A helical surface that mixes greasy, polar and charged side chains asks several things of a binder at once. At this site on tRNA-dihydrouridine synthase from an uncultured Campylobacter species, an antibody has to cover a tyrosine, a leucine and a valine, find partners for serine and glutamine, and accommodate an arginine right beside a glutamate. Nothing here has been tested at the bench: structures and effects on binding alike are a model's predictions.

The target sequence: EIKTGERASDALKREVVLYHFSQMLSHYGSHGVAIFRKHLHEYSKGRENAASFREQINHVTTESEMTRLIEKFFS

The starting antibody Fv: VH: QVQLTESGPGLVAPSQSLSITCTVSGFSLSSNFVHWVRQPPGKGLEWLVVISLRGYGFYNSALKSRLSISKDNSKSQVFLKMNSLQTDDTAMYYCARGVNMDYWGQGTTLTVSS VL: DIELTQSPATLSVTPGDSVSLSCRASQSVGTYLHWYQQKSHESPRLLIKYASTLESGIPSRFSGSGSGTDFTLSINSVETEDFGMYFCQQNLDFPLTFGGGTKLEIK

This is the structural model for those sequences.
């Protein structure tokens, strides 16, 4: 059976973003966190609270904190 | 030791459904993506779906209406269902670990024939 | 969908030769391009990830290069165990796609 708990485009976007973040960590290791900030700036364009989100992620250096911010912003 | 093992019915009649299972060991489904990929005899590889860490499926859109994916983390199993089988669904079906597909199972053959 | 075109379809060589296999993408995939080897009756095996990073356990005679749309897998001094199929795969955009493959065979 198809999983159907999520229908909002934000939930789908969140899962795409998290997949991409996993690729960055796989590719660059812990440096992937900082490198991914540029991609998150692009993903956040046009969304409510994007400027606040961009401020928050600019100083994040850990996978766990970045994951938490992504999950919150794209909820 | 990382291992993936596919199991399925082998032979299925047209119009019926496929259910195949990927059983994994040596890694956790809560922290690793798993893909399904198929290969018709003598042909190339076709990506079908990946299941995310939270259990969401990203499906190949050409097949999305017929596919569903789920998993049971505690049993270390990923489940693929495909409905409305046709003869051109005959292929080897593989599961593969992680965003890079760095480990693959040995595959399980599906033959769709009347 | 991003199409990957591999050439040549078949490459016949003698052990000891050095070869290059081509993969071209219909649109840029950056460096999100992987290479897999598949020997007869076996599952695919990851060789090169992210265009140029050699996977652990893969012999150093394999190397990858390229970015954007043009990618090359090189094998320096082909060994008998290298004969088989080689596939490129892009992992930038869903659906993930594979190239059609290049068969490396003994001359």
């Amino acid at each position: 059976e198809i999983k159907t708990g999520e229908r909002a485009s934000d939930a789908l976007k969140r899962e795409v973003v998290l997949y991409h973040f996993s690729q960055m960590l796989s590719h660059y290791g812990s440096h992937g966190v900082a490198i991914f900030r540029k991609h998150l700036h692009e993903y956040s364009k046009g969304r409510e609270n994007a400027a606040s989100f961009r401020e928050q992620i600019n100083h994040v250096t850990t996978e766990s904190e970045m994951t938490r911010l992504i999950e919150k912003f794209f909820s | 030791q990382v291992q993936l093992t596919e199991s399925g019915p082998g032979l299925v009649a047209p119009s019926q459904s496929l259910s195949i299972t990927c059983t994994v060991s040596g890694f956790s489904l809560s922290s690793n993506f798993v893909h399904w990929v198929r290969q018709p005899p003598g042909k190339g590889l076709e990506w079908l779906v990946v299941i995310s860490l939270r259990g969401y499926g990203f499906y190949n859109s050409a097949l999305k209406s017929r596919l569903s994916i789920s998993k049971d983390n505690s049993k270390s199993q990923v489940f693929l269902k495909m409905n409305s089988l046709q003869t051109d669904d005959t292929a080897m079906y593989y599961c593969a670990r992680g965003v890079n597909m760095d480990y693959w199972g040995q595959g399980t053959t599906l033959t769709v024939s009347s | 969908d991003i199409e990957l075109t591999q050439s040549p379809a078949t490459l016949s060589v003698t052990p000891g030769d050095s070869v290059s296999l081509s993969c071209r993408a219909s649109q840029s995939v950056g460096t999100y391009l992987h290479w897999y080897q598949q020997k007869s009756h076996e599952s695919p095996r990851l060789l090169i990830k992210y265009a140029s990073t050699l996977e652990s356990g893969i012999p150093s005679r394999f190397s990858g290069s390229g970015s954007g749309t043009d990618f090359t897998l090189s094998i320096n001094s082909v060994e008998t165990e290298d004969f088989g199929m080689y596939f490129c795969q892009q992992n930038l955009d869903f659906p993930l796609t594979f190239g059609g493959g290049t068969k490396l065979e003994i001359k």

Numbering runs sequentially along each chain and follows no antibody scheme. Binder residues carry the prefix VH or VL, and unprefixed residues belong to the target.

In the starting model, Y19 is surrounded by VH F33, VH H35, VH V50, VH V99, VL N91 and VL F94. On one side, CDR-H2 covers L12, E15 and V16. On the other, CDR-H3 and the light chain meet Q23, S26 and H27. Each mutant is compared with the reference, meaning the best design so far.

VH R54Y/G55V, in CDR-H2, scores about level with the starting design. The arginine sits near the like charge of R14, whereas the tyrosine rests against E15, and VH position 55 makes no lasting contact either way. Removing a repulsion might be expected to help, but the antibody also docks differently, which blurs any local explanation. Neither substitution is kept.

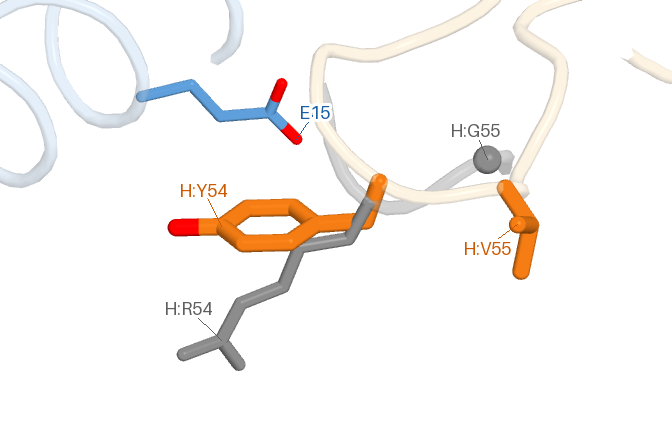
VH R54Y/G55V near E15, with the old binder overlaid on the new pose, old side chains in gray, new ones in orange and target residues in blue. Each close-up shows one of several predicted models, with close polar atoms joined by dashes; only those that persist from model to model count as bonds in the text.

VH F33L, in CDR-H1, is predicted to be tolerated, without gain. The phenylalanine lies against Y19 and S22, while the leucine touches L12 in a different pose. The tie therefore does not show that leucine can do the ring's job, and the reference stays.

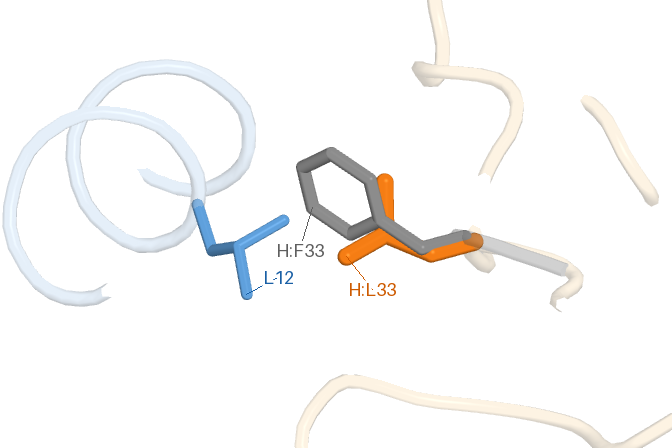
VH F33L beside L12, with the old binder overlaid on the new pose.

In CDR-H3, VH V99S comes out roughly even in the prediction. Valine packs against Y19, S22 and Q23. Serine keeps the Y19 packing and forms a backbone hydrogen bond with that residue, plus a hydrogen bond to S22. The polar gains may simply offset the lost packing, and serine is not adopted.

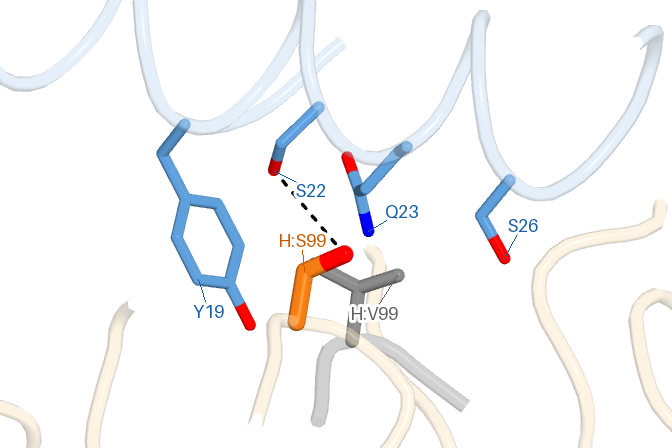
VH V99S with Y19, S22, Q23 and S26.

VH L53K/V99P scores above the reference. VH position 53, in CDR-H2, has no stable target contact as leucine or lysine. The proline touches Y19 and Q23, though here it lacks valine's contact with S22. Proline restricts the backbone and may hold CDR-H3 in a useful shape, but the two substitutions are not tested apart, so neither can claim the credit. Both enter the new reference.

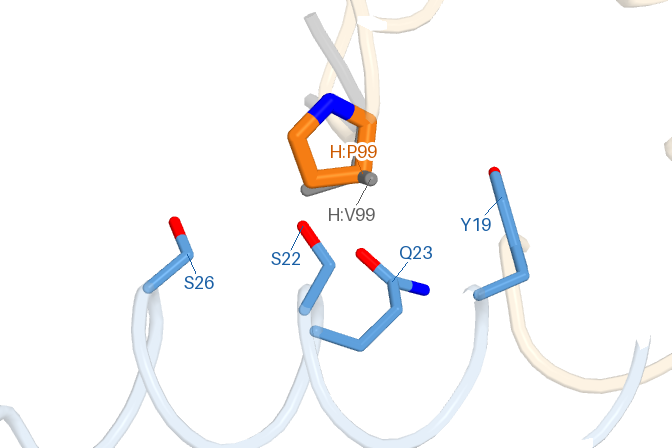
VH V99P with Y19, S22, Q23 and S26.

The triple mutant VH F33P/R54Y/P99D falls far behind in the prediction and is dropped. In the reference, VH F33 and VH P99 both press on Y19, and VH R54 now forms salt bridges with E15 and E71. The mutant replaces all of these side chains, and the model cannot place it reliably on the target. Any of the changes could be responsible.

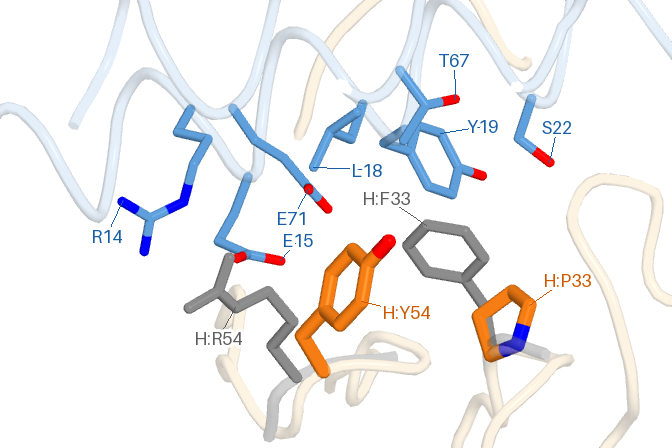
VH F33P/R54Y overlaid on the reference pose, near R14, E15, Y19, S22 and E71.

VH R54W is predicted to be severely damaging. Although close to R14, the arginine packs against E15 and pairs with both E15 and E71. Tryptophan offers bulk without positive charge, and no dependable pose emerges for it. Lost salt bridges are a plausible cause, a poor fit for the large ring is another, and arginine stays.

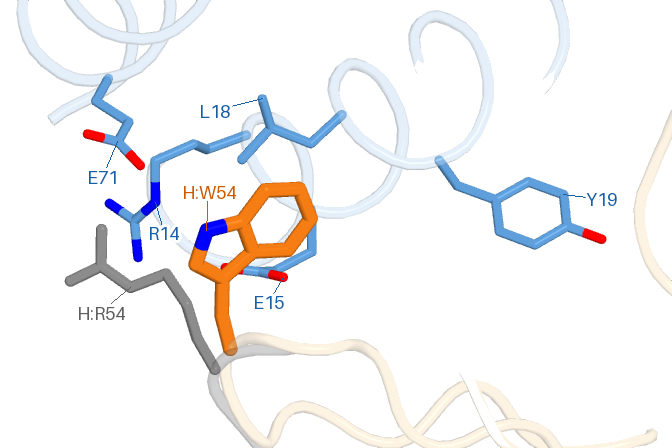
VH R54W overlaid on the reference pose, among R14, E15, L18, Y19 and E71.

Combining VH Y56R with VL T31K gives a mutant that scores below the reference. In CDR-H2, the tyrosine lies against E15, and the arginine touches A11 and E15 without forming a salt bridge. VL position 31, in CDR-L1, only grazes H27 before and after. VL F94 gains a contact with V16, but that is evidently not enough, and the pair is discarded.

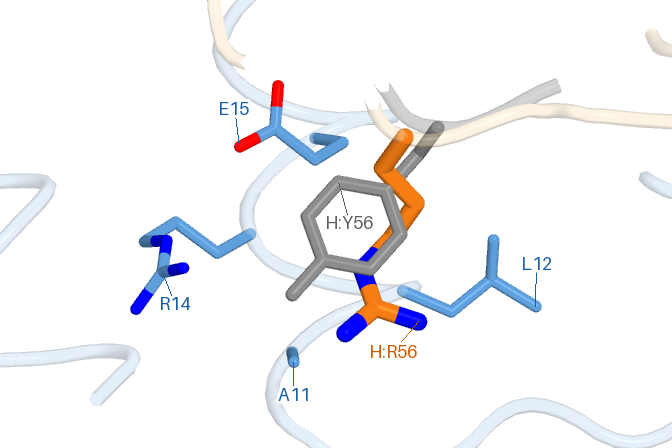
VH Y56R with A11, L12, R14 and E15.

On its own, VH Y56R also comes out behind, so it needs no help from the light-chain substitution to lower the prediction. The arginine still touches E15, but neighboring VH R54 loses its packing on that glutamate. A second arginine may crowd the first and add unwelcome charge near R14. The tyrosine is retained.

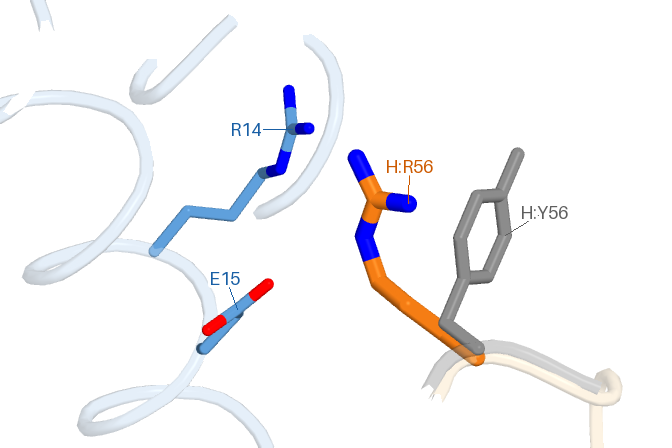
VH Y56R near R14 and E15, with the old binder overlaid on the new pose.

VH R54Y, as a single substitution, scores far below the reference and is rejected. Tyrosine cannot reproduce the salt bridges to E15 and E71, and the model finds no convincing placement. The same substitution is tolerated alongside VH G55V in the starting design, where the arginine has no such bridges to lose. This suggests that the arginine's value depends on whether it reaches the glutamates, although a compensating effect of VH G55V cannot be excluded.

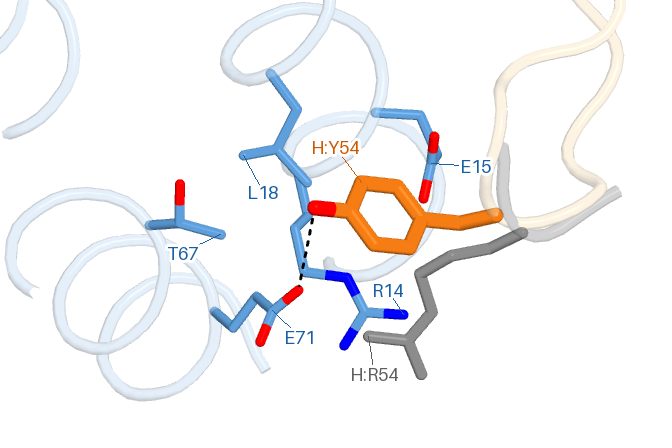
VH R54Y with R14, E15, L18, T67 and E71.

In CDR-L2, VL Y50N is predicted to be strongly damaging. The tyrosine lies across S26 and H27 and hydrogen-bonds to S26. Asparagine touches and hydrogen-bonds to H27 but gives up S26, while VH R54 picks up packing on E71. A small amide apparently cannot replace the ring's reach and surface, so the reference holds.

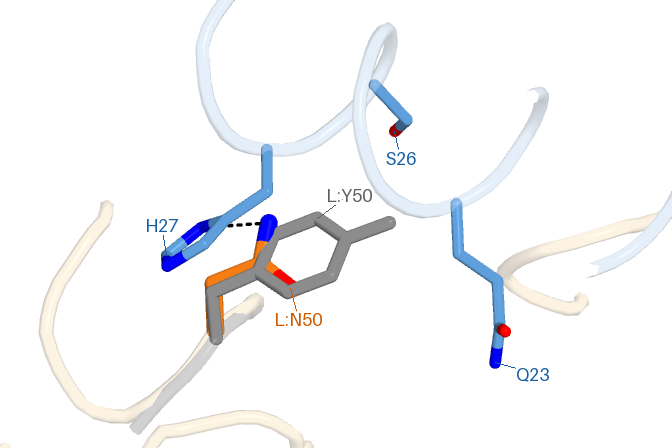
VL Y50N facing Q23, S26 and H27.

VL L92N, in CDR-L3, comes out ahead in the prediction and is carried forward. Neither leucine nor asparagine has a persistent contact with the target, but the adjacent VL N91 regains the packing on Y19 seen in the starting model. The benefit may be indirect, through the shape of the loop, though the contacts do not settle this.

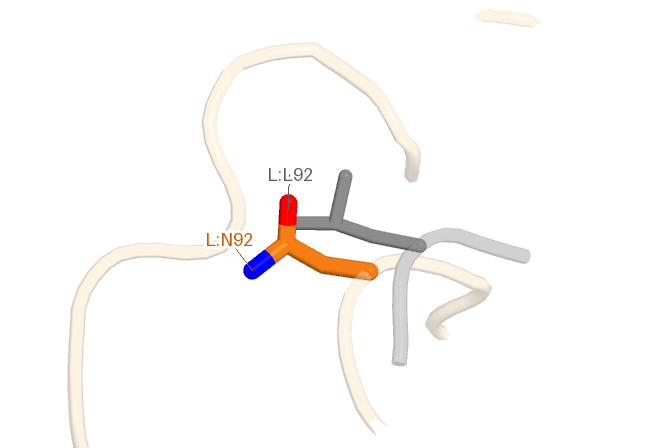
VL L92N, with no target residue near enough to draw.

VH F58I is predicted to be advantageous and joins the reference. Isoleucine covers the same residues from CDR-H2 as phenylalanine does, namely L12, E15 and V16, and VL F94 gains contact with V16. The smaller, branched side chain may fit this largely aliphatic patch better and let the light chain approach.

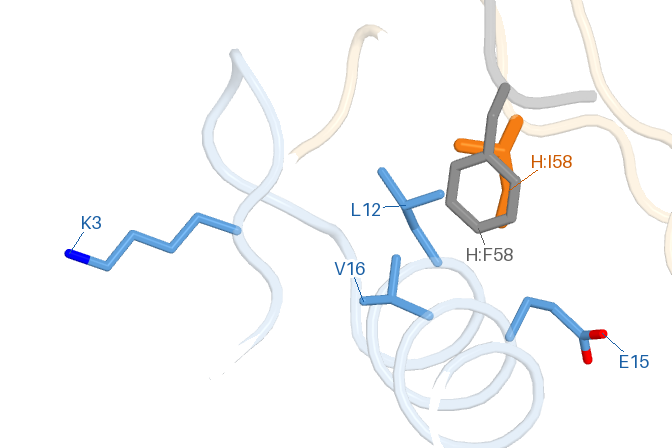
VH F58I with K3, L12, E15 and V16.

VH Y56F/N100D together with VL D93Q scores above the reference and replaces it. Without the hydroxyl, VH F56 extends its packing from E15 to A11 and L12, nonpolar neighbors that should suit a plain ring. VH D100 preserves the asparagine's hydrogen bond to S26. VL Q93 brushes I2 and K3, where the aspartate has no regular contact. Meanwhile, VL Y50 loses its hydrogen bond to S26 and gains packing on Q23. The improvement belongs to the set, since no mutant isolates one member.

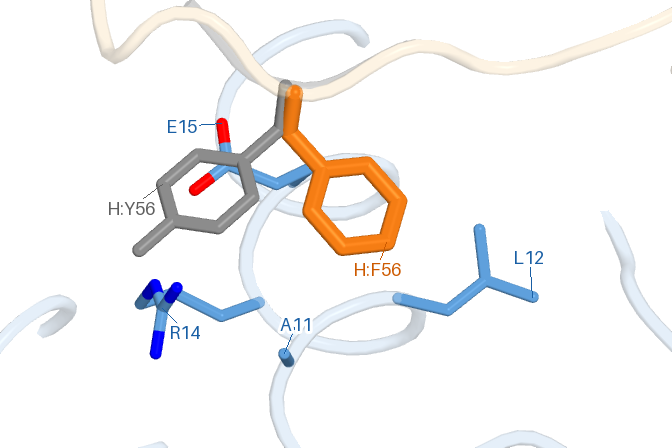
VH Y56F with A11, L12, R14 and E15.

With VH F33I, the design lands far behind in the prediction. The ring that covers Y19 and S22 is gone, and the complex cannot be modelled with confidence. Leucine at this position is tolerated in the starting design, but with a different pose, so the ring seems important to this particular docking arrangement. Isoleucine's branching near the backbone may also fit poorly. Phenylalanine stays.

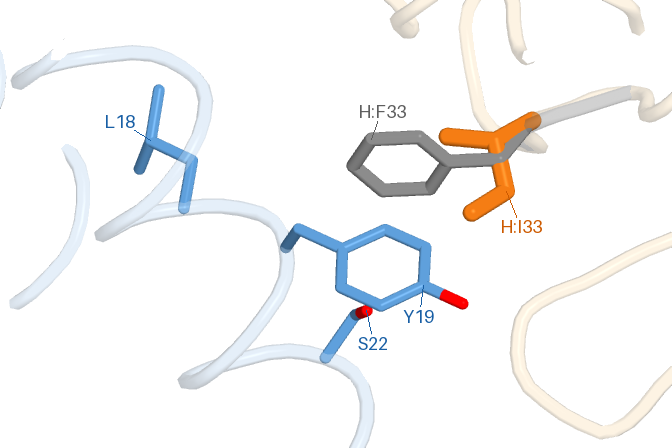
VH F33I overlaid on the reference pose, beside L18, Y19 and S22.

VH P99W/D100E plus VL Y50N scores far below the reference and is set aside. The original residues together engage Y19, S22, Q23, S26 and H27, and their replacements yield no trustworthy pose. VL Y50N is already very damaging alone in an earlier reference, so this result says little about either CDR-H3 substitution.

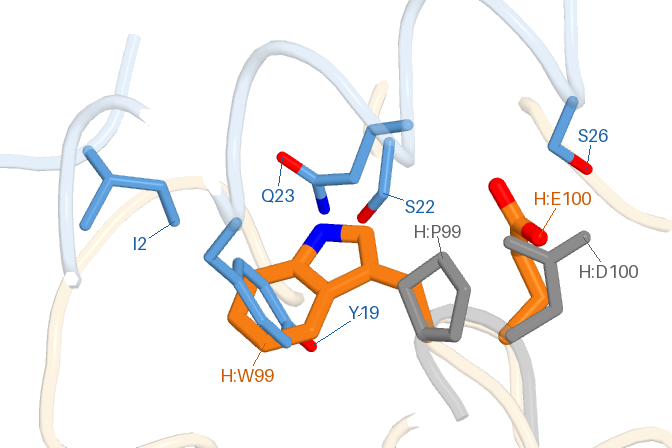
VH P99W/D100E overlaid on the reference pose, near I2, Y19, S22, Q23 and S26.

The best design overall carries VH L53K/Y56F/F58I/V99P/N100D and VL L92N/D93Q. It scores far above the start, and its interface is predicted with confidence.

Its sequence: VH: QVQLTESGPGLVAPSQSLSITCTVSGFSLSSNFVHWVRQPPGKGLEWLVVISKRGFGIYNSALKSRLSISKDNSKSQVFLKMNSLQTDDTAMYYCARGPDMDYWGQGTTLTVSS VL: DIELTQSPATLSVTPGDSVSLSCRASQSVGTYLHWYQQKSHESPRLLIKYASTLESGIPSRFSGSGSGTDFTLSINSVETEDFGMYFCQQNNQFPLTFGGGTKLEIK

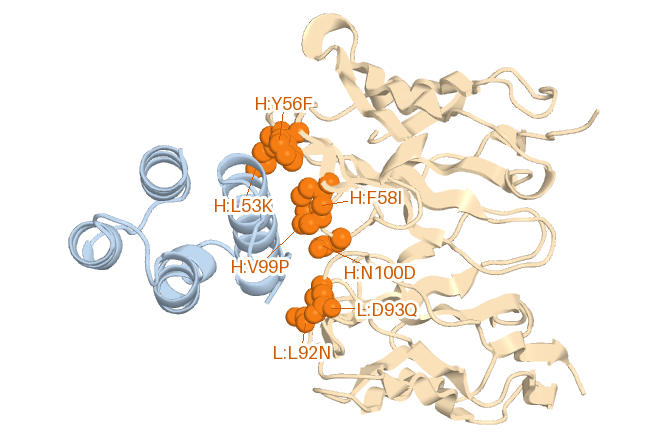
The final complex, with the target in pale blue, the binder in pale orange and side chains that differ from the start as orange spheres.

The predictions favor a binder that encloses Y19. Here the rings of VH F33, VH H35 and VL F94 surround it along with VH P99, while VL N91 hydrogen-bonds to both Y19 and Q23. Compact side chains are accommodated at VH position 99, with proline favored in combination with VH K53. Asparagine is preferred over leucine at VL position 92, despite making no direct contact that lasts.

Around E15, the preferred arrangement is a single arginine, VH R54, bridging E15 and E71, with VH S52 supplying a hydrogen bond. Hydrophobic side chains, VH F56 and VH I58, cover the adjoining A11, L12 and V16. Toward the other end of the helix, the predictions favor the broad ring of VL Y50 across Q23, S26 and H27, accompanied by VL Y32 on H20 and Q23 and a short hydrogen-bonding partner for S26 at VH position 100.

They argue against trading the bridging arginine for an aromatic, adding a second arginine at VH position 56, shrinking VL Y50 to asparagine, or replacing VH F33 with isoleucine. A substitution tolerated in an early design also deserves a fresh check once the interface around it has changed.